The starting design is an antibody Fv set against a DUF2188 domain-containing protein from Mesorhizobium sp., chiefly along the helix near the target's N-terminus. All structures and binding changes here come from computational prediction, not measurement.

Target sequence: MKFIDAVAKEAANHAPTSVEIFSDSGHWYCRVRRGDEKTRPMGPYTKQQAERIQEARRMLIAESGTSRIMFE

Starting design: VH: QVQLVQSGAEVRKPGASVTVSCKTSGYTFTKYYTVWVRQAPGQGLEWMGVINNLLATTYFAQKFKGRVTLTRDTSTSTVFMELSSLRSDDTAIYYCARLNVYLREGVWILTIDFWGQGTLVTVSS VL: DIVMTQSPLSLPVTPGEAASISCRSSQSLLYKGGNQMLDWYLQKPGQSPQLLIYLASDRFTGVPHRFSGSGSGTEFTLKISRVEAEDVGVYYCMQIIDGITFGQGTKVEIK

The predicted pose of the binder on its target:
């Protein structure tokens, strides 16, 4: 494994977890990102629903970590 | 302001060891790596190793494996480089520098952006 | 190991003239996402190195626009459009893909 890839992998494994929302074709989605890993988008939602899901997911991660989250 | 302030010049005899410290300020220490690079008189730059300030994991240039030890103290935001079994050709200015490792458009990017002032280590009989 | 070769090694210039420094790598520096992993540093007399250009062409904060970088793969160029007295020093290219290696340096001085 080349040096750059070893450092990149280490950084990705310890990158902060974030919960993002985004829109596509008038529908809103939510996903969890950890470094260059990400979940399948959850949705479709309204914007308000995506914001509530985002908040709830952030709280769950703060309490329980990411051990139950299926990253692709 | 990002700063890396190194300990003062050192003189050693062959066979001894030396430790150079690198005290950082102006940034979140554990979010970065620290690189060590040296420069012999009149010569170019030579990479020695790097440490993850958070995890203390290390990577070394092959030339220095077995002789260089990198450690850090997160409570003082300070990195330490120890070079053992010194030889006269280890006479050089030793630099610490900040390695910025960040995600840009889905790709992890690495660059050395800020450097300490350097520490002269002289090894003579 | 990736070998970095600079030319010229010495570059006397007249104030106000352009300067061009070449850097060649023994292997491609193209990384994921089209990123050319080549950085340029200036070491002014008596000082530590300072970052000028990263990712082959991006100027670091506070670096004057007279400095520009270009190139891809194994061949890269740093240009100074009009050399000033404060630009005197040794310029290094650096790769970070397979360990960290620097070119030998190009000493720029006013003649």
């Amino acid at each position: 494994m080349k040096f750059i890839d070893a450092v990149a992998k280490e950084a990705a494994n310890h990158a902060p977890t974030s919960v993002e929302i985004f829109s596509d074709s008038g529908h809103w989605y939510c996903r969890v990102r950890r470094g260059d890993e990400k979940t399948r988008p959850m949705g479709p939602y309204t914007k308000q629903q995506a914001e509530r899901i985002q908040e709830a997911r952030r709280m769950l991660i703060a309490e329980s970590g990411t051990s139950r989250i299926m990253f692709e | 302001q990002v700063q890396l302030v190194q300990s003062g010049a050192e003189v050693r005899k062959p066979g001894a060891s030396v430790t150079v410290s690198c005290k950082t300020s102006g940034y979140t220490f554990t979010k970065y790596y620290t690189v060590w690079v040296r420069q012999a008189p009149g010569q170019g730059l030579e990479w020695m190793g790097v440490i993850n300030n958070l995890l203390a994991t290390t990577y070394f240039a092959q030339k220095f494996k077995g002789r260089v030890t990198l450690t850090r103290d997160t409570s003082t935001s300070t990195v330490f480089m120890e070079l053992s079994s010194l030889r006269s050709d280890d006479t050089a200015i030793y630099y610490c520098a900040r390695l910025n490792v960040y995600l840009r458009e889905g790709v992890w990017i690495l660059t050395i952006d800020f450097w300490g002032q350097g520490t002269l280590v002289t090894v003579s009989s | 190991d990736i070998v970095m070769t600079q030319s010229p090694l010495s570059l006397p210039v007249t104030p106000g003239e352009a300067a061009s420094i070449s850097c060649r790598s023994s292997q491609s520096l193209l990384y994921k996402g089209g990123n050319q992993m080549l950085d340029w540093y200036l070491q002014k007399p008596g000082q530590s190195p300072q970052l000028l250009i990263y990712l082959a062409s991006d100027r670091f904060t506070g670096v004057p626009h007279r400095f520009s970088g270009s190139g891809s793969g194994t061949e890269f160029t740093l240009k100074i459009s009009r050399v000033e007295a404060e630009d005197v020093g040794v310029y290094y290219c650096m790769q970070i893909i397979d360990g960290i290696t620097f070119g030998q340096g190009t000493k720029v001085e006013i003649k």

Binder residues carry H: for the heavy chain or L: for the light, numbered sequentially along each chain; unprefixed residues are the target's. H:W47, H:V50, H:Y59, L:I96 and L:I100 surround F3, while H:L110, L:Y31, L:M37 and L:I97 cover I4. L:Y31 and L:K32 engage D5, and H:Y33, H:N52 and H:T57 hydrogen-bond to E10. Each step is compared with the working design, the best one so far.

Which direction does predicted binding move with H:K31D+H:T111I? Sharply upward. H:K31, in CDR-H1, has no lasting contact, whereas H:D31 hydrogen-bonds to R58 through a backbone atom. The pose shifts: H:Y32 now lies against R58 and hydrogen-bonds to E55, and H:R98 forms a salt bridge with E55. Trading a positive charge for a negative one may ease the approach to R58. Position H:111, in CDR-H3, stays out of contact, but neither substitution is tested alone, so the credit cannot be divided. Both enter the working design.

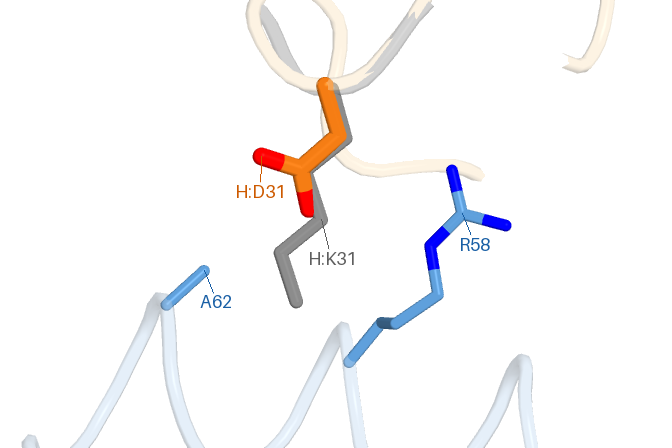
H:K31D near target R58 and A62, with the old binder laid onto the new pose, the old side chain gray, the new one orange and target residues blue. These views use one predicted model apiece and draw its polar contacts as dashes; the text follows the consensus of the predictions, so the two can differ.

What is the computed binding verdict on H:W108Y+L:D58E? Unfavorable: weaker binding. In CDR-H3, H:W108 spreads over A8, A11, A12 and A15, and the smaller tyrosine no longer reaches A15. H:E105 also loses its hydrogen bond to the S23 backbone. In CDR-L2, L:E58 keeps the aspartate's salt bridge with K47. Alanines leave a flat surface that a broad ring covers well, so losing the tryptophan is the likelier cause. The pair is dropped.

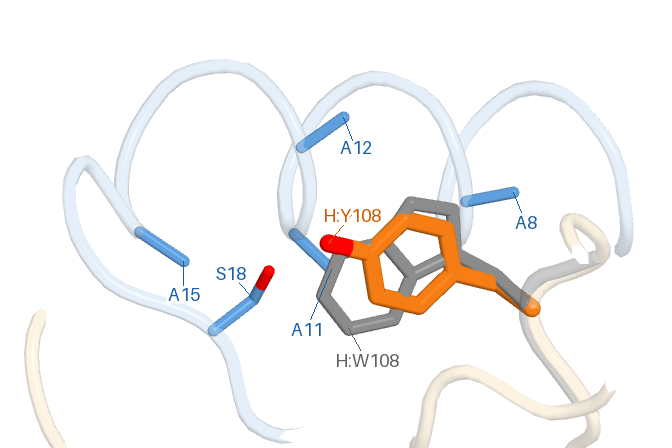
H:W108Y beside target A8, A11, A12 and A15.

Is H:R98H likely to harm binding? Yes, a large loss is predicted. This CDR-H3 arginine forms the salt bridge with E55. Histidine, shorter and mostly uncharged, holds no contact with the target, and H:E105 lets go of the S23 backbone. E55 seems to need a partner with both reach and positive charge, and H:R98 stays.

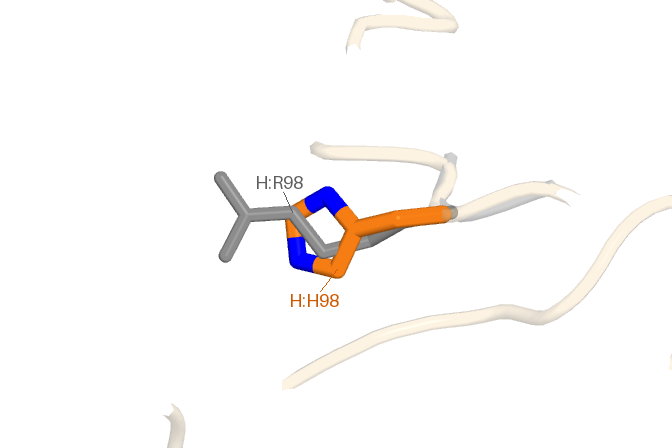
H:R98H, with the old binder laid onto the new pose and no target residue near enough to draw.

What does H:R104P do to predicted target engagement? It weakens it greatly. H:R104, in CDR-H3, rests against I21 and W28 on the target's strands, despite the like charge of nearby K47. Proline loses that packing and the pose shifts, giving up the H:D31 and H:Y32 contacts with R58 and E55 while gaining some on V7, A11 and D5. Proline lacks arginine's long aliphatic stem and may also bend the loop unfavorably. It is rejected.

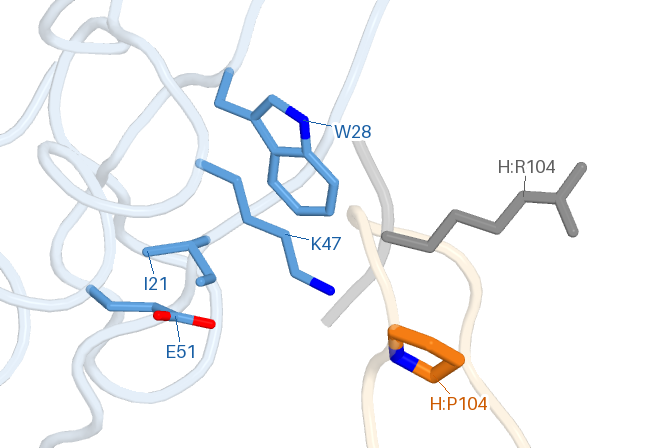
H:R104P with target I21, W28, K47 and E51.

If L:Y31N went into the binder, would the modelled complex be more or less stable? Less stable. The CDR-L1 tyrosine both covers I4 and hydrogen-bonds to D5, whereas asparagine only grazes I4. The backbone bond from L:I97 to F3 goes too, as do the H:D31 and H:Y32 contacts with R58. A small amide apparently cannot replace a ring that offers a nonpolar face and a distant hydroxyl, so the tyrosine remains.

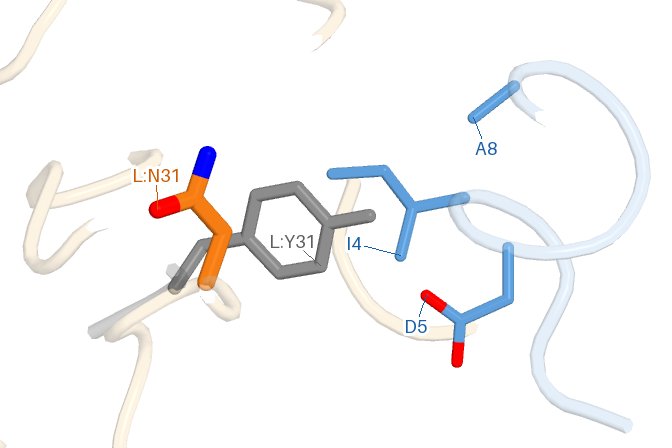
L:Y31N near target I4, D5 and A8.

Which is predicted to bind more tightly, the L:I96W variant or the working design? The working design, by a wide margin, and it is retained. L:I96, in CDR-L3, helps enclose F3; tryptophan sits against I4 instead. L:Y31 gains packing on D5, but the L:I97 bond to the F3 backbone and the H:E105 bond to the S23 backbone disappear. The indole is probably too bulky for the wall of this pocket.

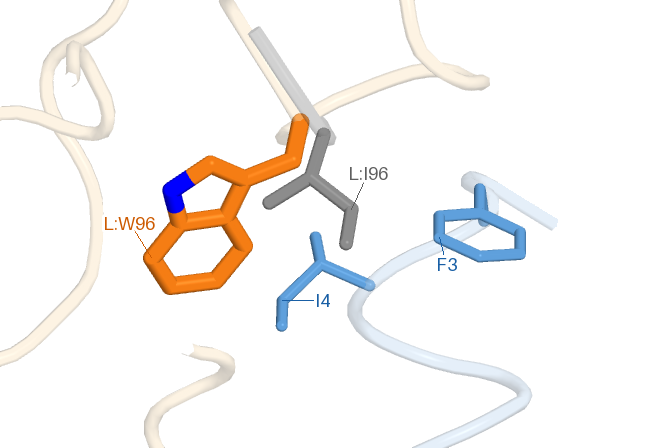
L:I96W beside target F3 and I4.

Which way does computed binding move with H:Y27F+H:L103I? Steeply downward. In CDR-H1, H:Y27 only brushes E55 and M59, and phenylalanine brushes just E55. In CDR-H3, H:I103 keeps the leucine's packing on E20, its backbone pairing with I21 and its backbone hydrogen bond to Q54. Further along, however, H:E105 loses its bond to the S23 backbone and H:G106 its bond to E20. Branching close to the backbone may strain the loop, though these modest changes hardly explain so large a drop. Neither substitution is kept.

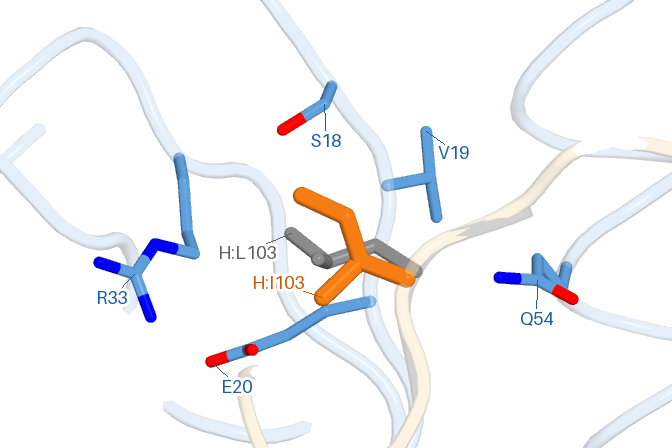
H:L103I with target S18, V19, E20, R33 and Q54.

What is the predicted verdict on H:E105D? Indifferent: no real change in binding. Like the glutamate, this CDR-H3 aspartate pairs with the I21 backbone, lies against F22 and W28, and hydrogen-bonds to S23 and its backbone. The backbone pairing does not call for a long side chain, and the shorter acid still reaches the serine. With nothing gained, H:E105 stays.

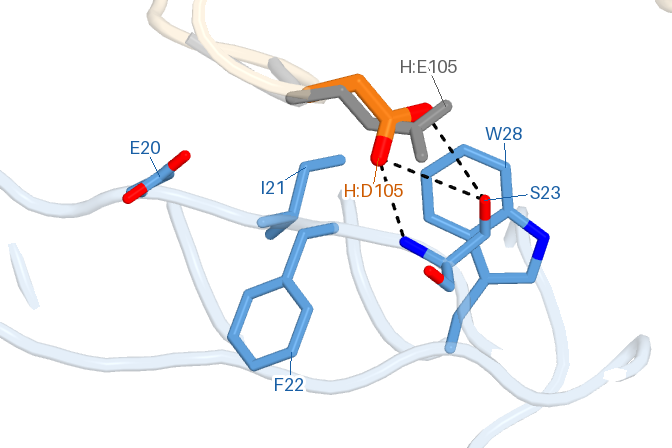
H:E105D beside target I21, F22, S23 and W28.

Is H:Y102K expected to hurt binding? Yes, severely. The CDR-H3 tyrosine leans on Q54, and lysine finds no lasting partner. The pose shifts, and the H:D31 and H:Y32 contacts with R58 and E55 are lost. The ring may brace the binder against this helix, while a positive charge near R58 could be unwelcome. The tyrosine is retained.

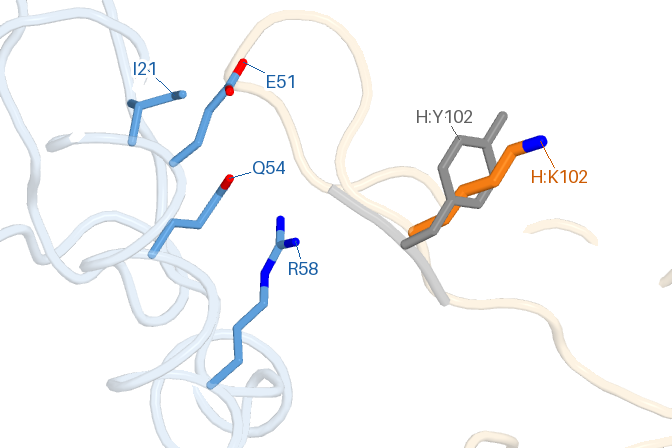
H:Y102K near target I21, E51, Q54 and R58.

Can you predict the consequence of H:T57H+H:L103S for target engagement? Probably much weaker engagement. In CDR-H2, histidine preserves the threonine's hydrogen bond and packing with E10. H:S103, however, abandons E20, I21 and Q54 for E37. H:E105 loses its backbone pairing with I21, and H:D31 and H:Y32 lose R58. This suggests that leucine helps hold CDR-H3 along the strand, although the histidine's share is unknown. Both are discarded.

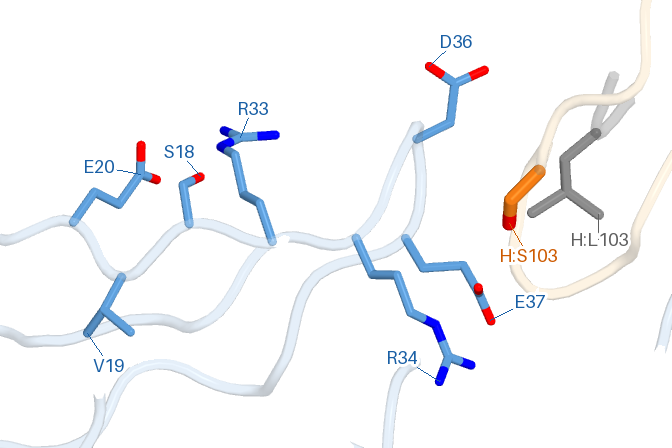
H:L103S with target E20, R33, R34, D36 and E37.

With H:Y33T in the binder, would the predicted complex be more or less stable? More stable. The CDR-H1 tyrosine touches V7 and hydrogen-bonds to E10, while threonine makes no sustained contact. Also lost are the H:D31 bond to R58, H:T57 packing on E10 and H:Y59 packing on V7. These losses do not explain the gain. Perhaps the smaller residue relieves crowding, and E10 still has H:N52, H:T57 and H:Y59 as hydrogen-bond partners. H:Y33T joins the working design.

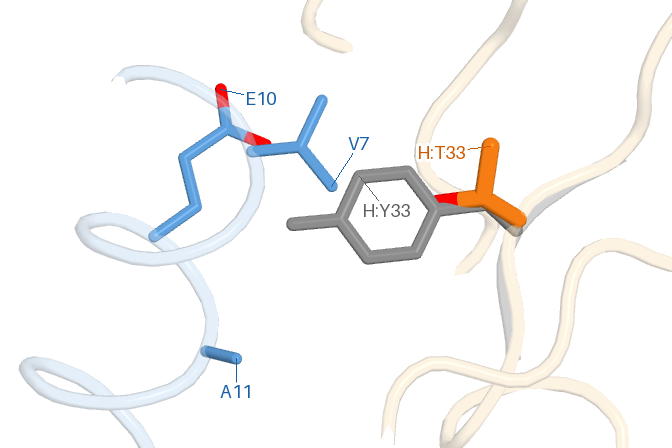
H:Y33T near target V7, E10 and A11.

Which should bind more tightly in the model, the H:R98D+H:R104S variant or the working design? The working design, by far. The variant cannot be placed on the target with any confidence, so its contacts are unknown. Chemically, aspartate would put a negative charge where H:R98 pairs with E55, and serine would offer little of the surface that H:R104 lays on I21 and W28. Either could matter, and both arginines stay.

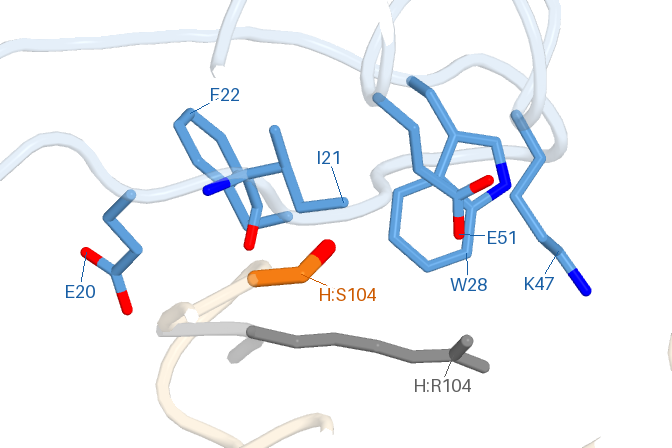
H:R104S, with the variant laid onto the earlier design's pose near target I21, W28, K47 and E51.

In which direction is binding predicted to move with H:V101E+H:R104K? Far downward. H:K104 keeps the arginine's contacts with I21 and W28, and its proximity to K47. H:E101, also in CDR-H3, still touches V7, but now presses a carboxylate against a nonpolar side chain. H:N52 loses its hydrogen bond to E10, while H:Y59 gains packing on V7 and E10. The cost of burying that charge is a plausible cause, though lysine is not cleared. The pair is set aside.

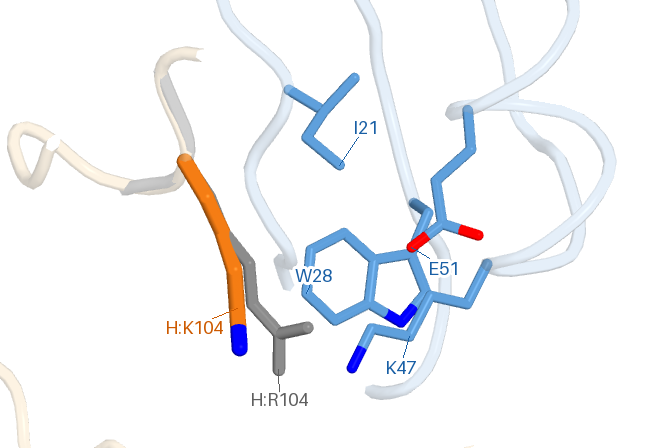
H:R104K with target I21, W28, K47 and E51.

What is the modelled binding verdict on L:F60E+L:I97V? Essentially unchanged. Position L:60, in CDR-L2, stays clear of the target with either side chain. In CDR-L3, valine loses the isoleucine's packing on I4 but keeps the backbone hydrogen bond to it, which may be the more important contribution. The working design stays as it is.

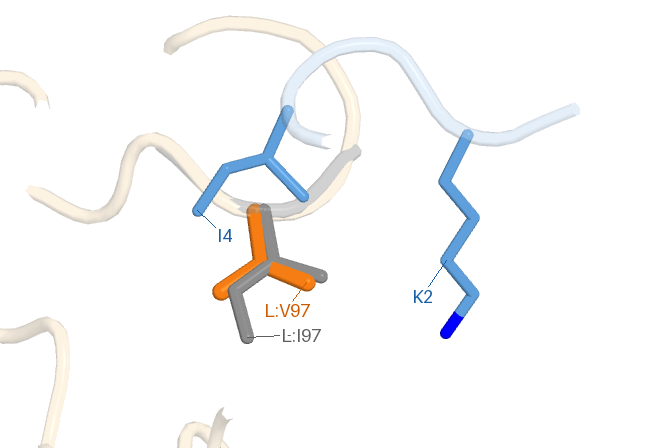
L:I97V beside target K2 and I4.

Is L:M37T likely to be harmful to binding? No, it is predicted to be neutral. The CDR-L1 methionine rests on I4, which the shorter threonine scarcely reaches, while L:I97 regains a backbone bond with F3. That bond may compensate, or L:Y31 and H:L110 may cover I4 well enough. The substitution is not carried forward.

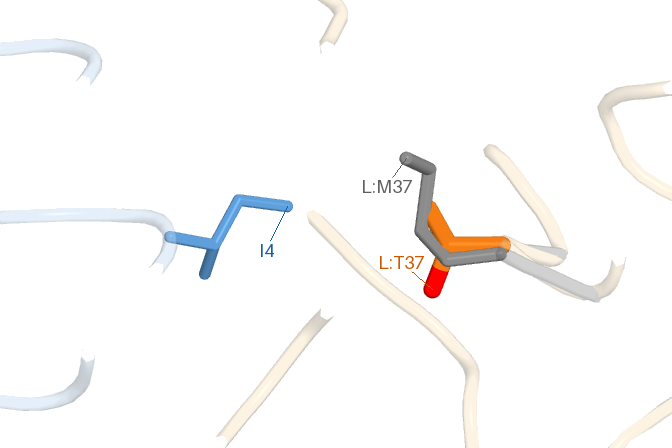
L:M37T next to target I4.

What consequence would you predict for target engagement from H:Y59M+H:L103K? Probably a major weakening. In CDR-H2, methionine keeps the contacts with F3 and A6 but lacks the hydroxyl that bonds to E10. H:K103 loses the leucine's hold on E20, I21 and Q54. The pose shifts, adding contacts with P16, A11 and D5 but parting H:Y32 from E55 and R58 and breaking the H:R98 salt bridge. The slip at H:103 recalls the serine variant, though either substitution could contribute. Neither is adopted.

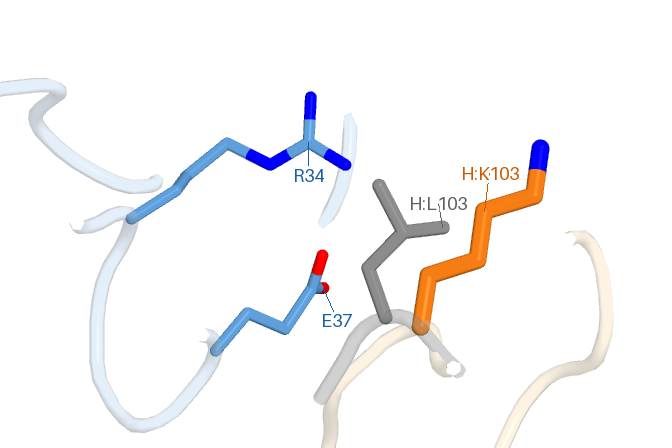
H:L103K near target R34 and E37, with the old binder laid onto the new pose.

The best design overall is therefore the starting Fv with H:K31D+H:T111I+H:Y33T. It is predicted to bind far better than the start, and its modelled interface is confident.

Final design: VH: QVQLVQSGAEVRKPGASVTVSCKTSGYTFTDYTTVWVRQAPGQGLEWMGVINNLLATTYFAQKFKGRVTLTRDTSTSTVFMELSSLRSDDTAIYYCARLNVYLREGVWILIIDFWGQGTLVTVSS VL: DIVMTQSPLSLPVTPGEAASISCRSSQSLLYKGGNQMLDWYLQKPGQSPQLLIYLASDRFTGVPHRFSGSGSGTEFTLKISRVEAEDVGVYYCMQIIDGITFGQGTKVEIK

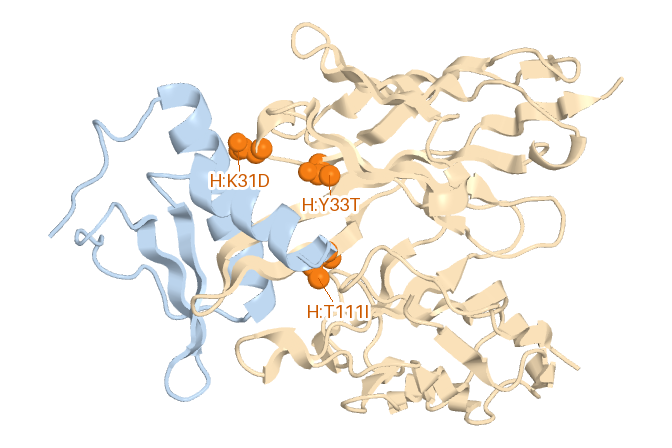
The whole final complex, with the target pale blue, the binder pale orange and side chains that differ from the start as orange spheres.

The predictions favor a binder that holds the N-terminal helix, the strand around I21 and the helix bearing E55 together. On the first helix, F3 wants a nonpolar pocket with a compact residue at L:96, and I4 and D5 suit the ring and hydroxyl of L:Y31. V7 appears to prefer a nonpolar H:101, and the alanine patch a broad H:W108. E10 is served by H:N52, H:T57 and H:Y59, with threonine favored over tyrosine at H:33.

Along the strand, the models favor backbone pairing from H:L103 and H:E105, either acid at H:105, and the long H:R104 over I21 and W28. Every replacement of H:L103 fares much worse, though always alongside another substitution. On the other helix, they favor arginine at H:98 for E55 and tyrosines at H:32 and H:102 against R58 and Q54, with H:D31 and H:I111 supported only as a pair. Smaller side chains seem tolerated at L:37 and L:97. The predictions argue against bulk in the F3 pocket, charge against V7, proline at H:104, lysine at H:102 and any loss of the salt bridge to E55.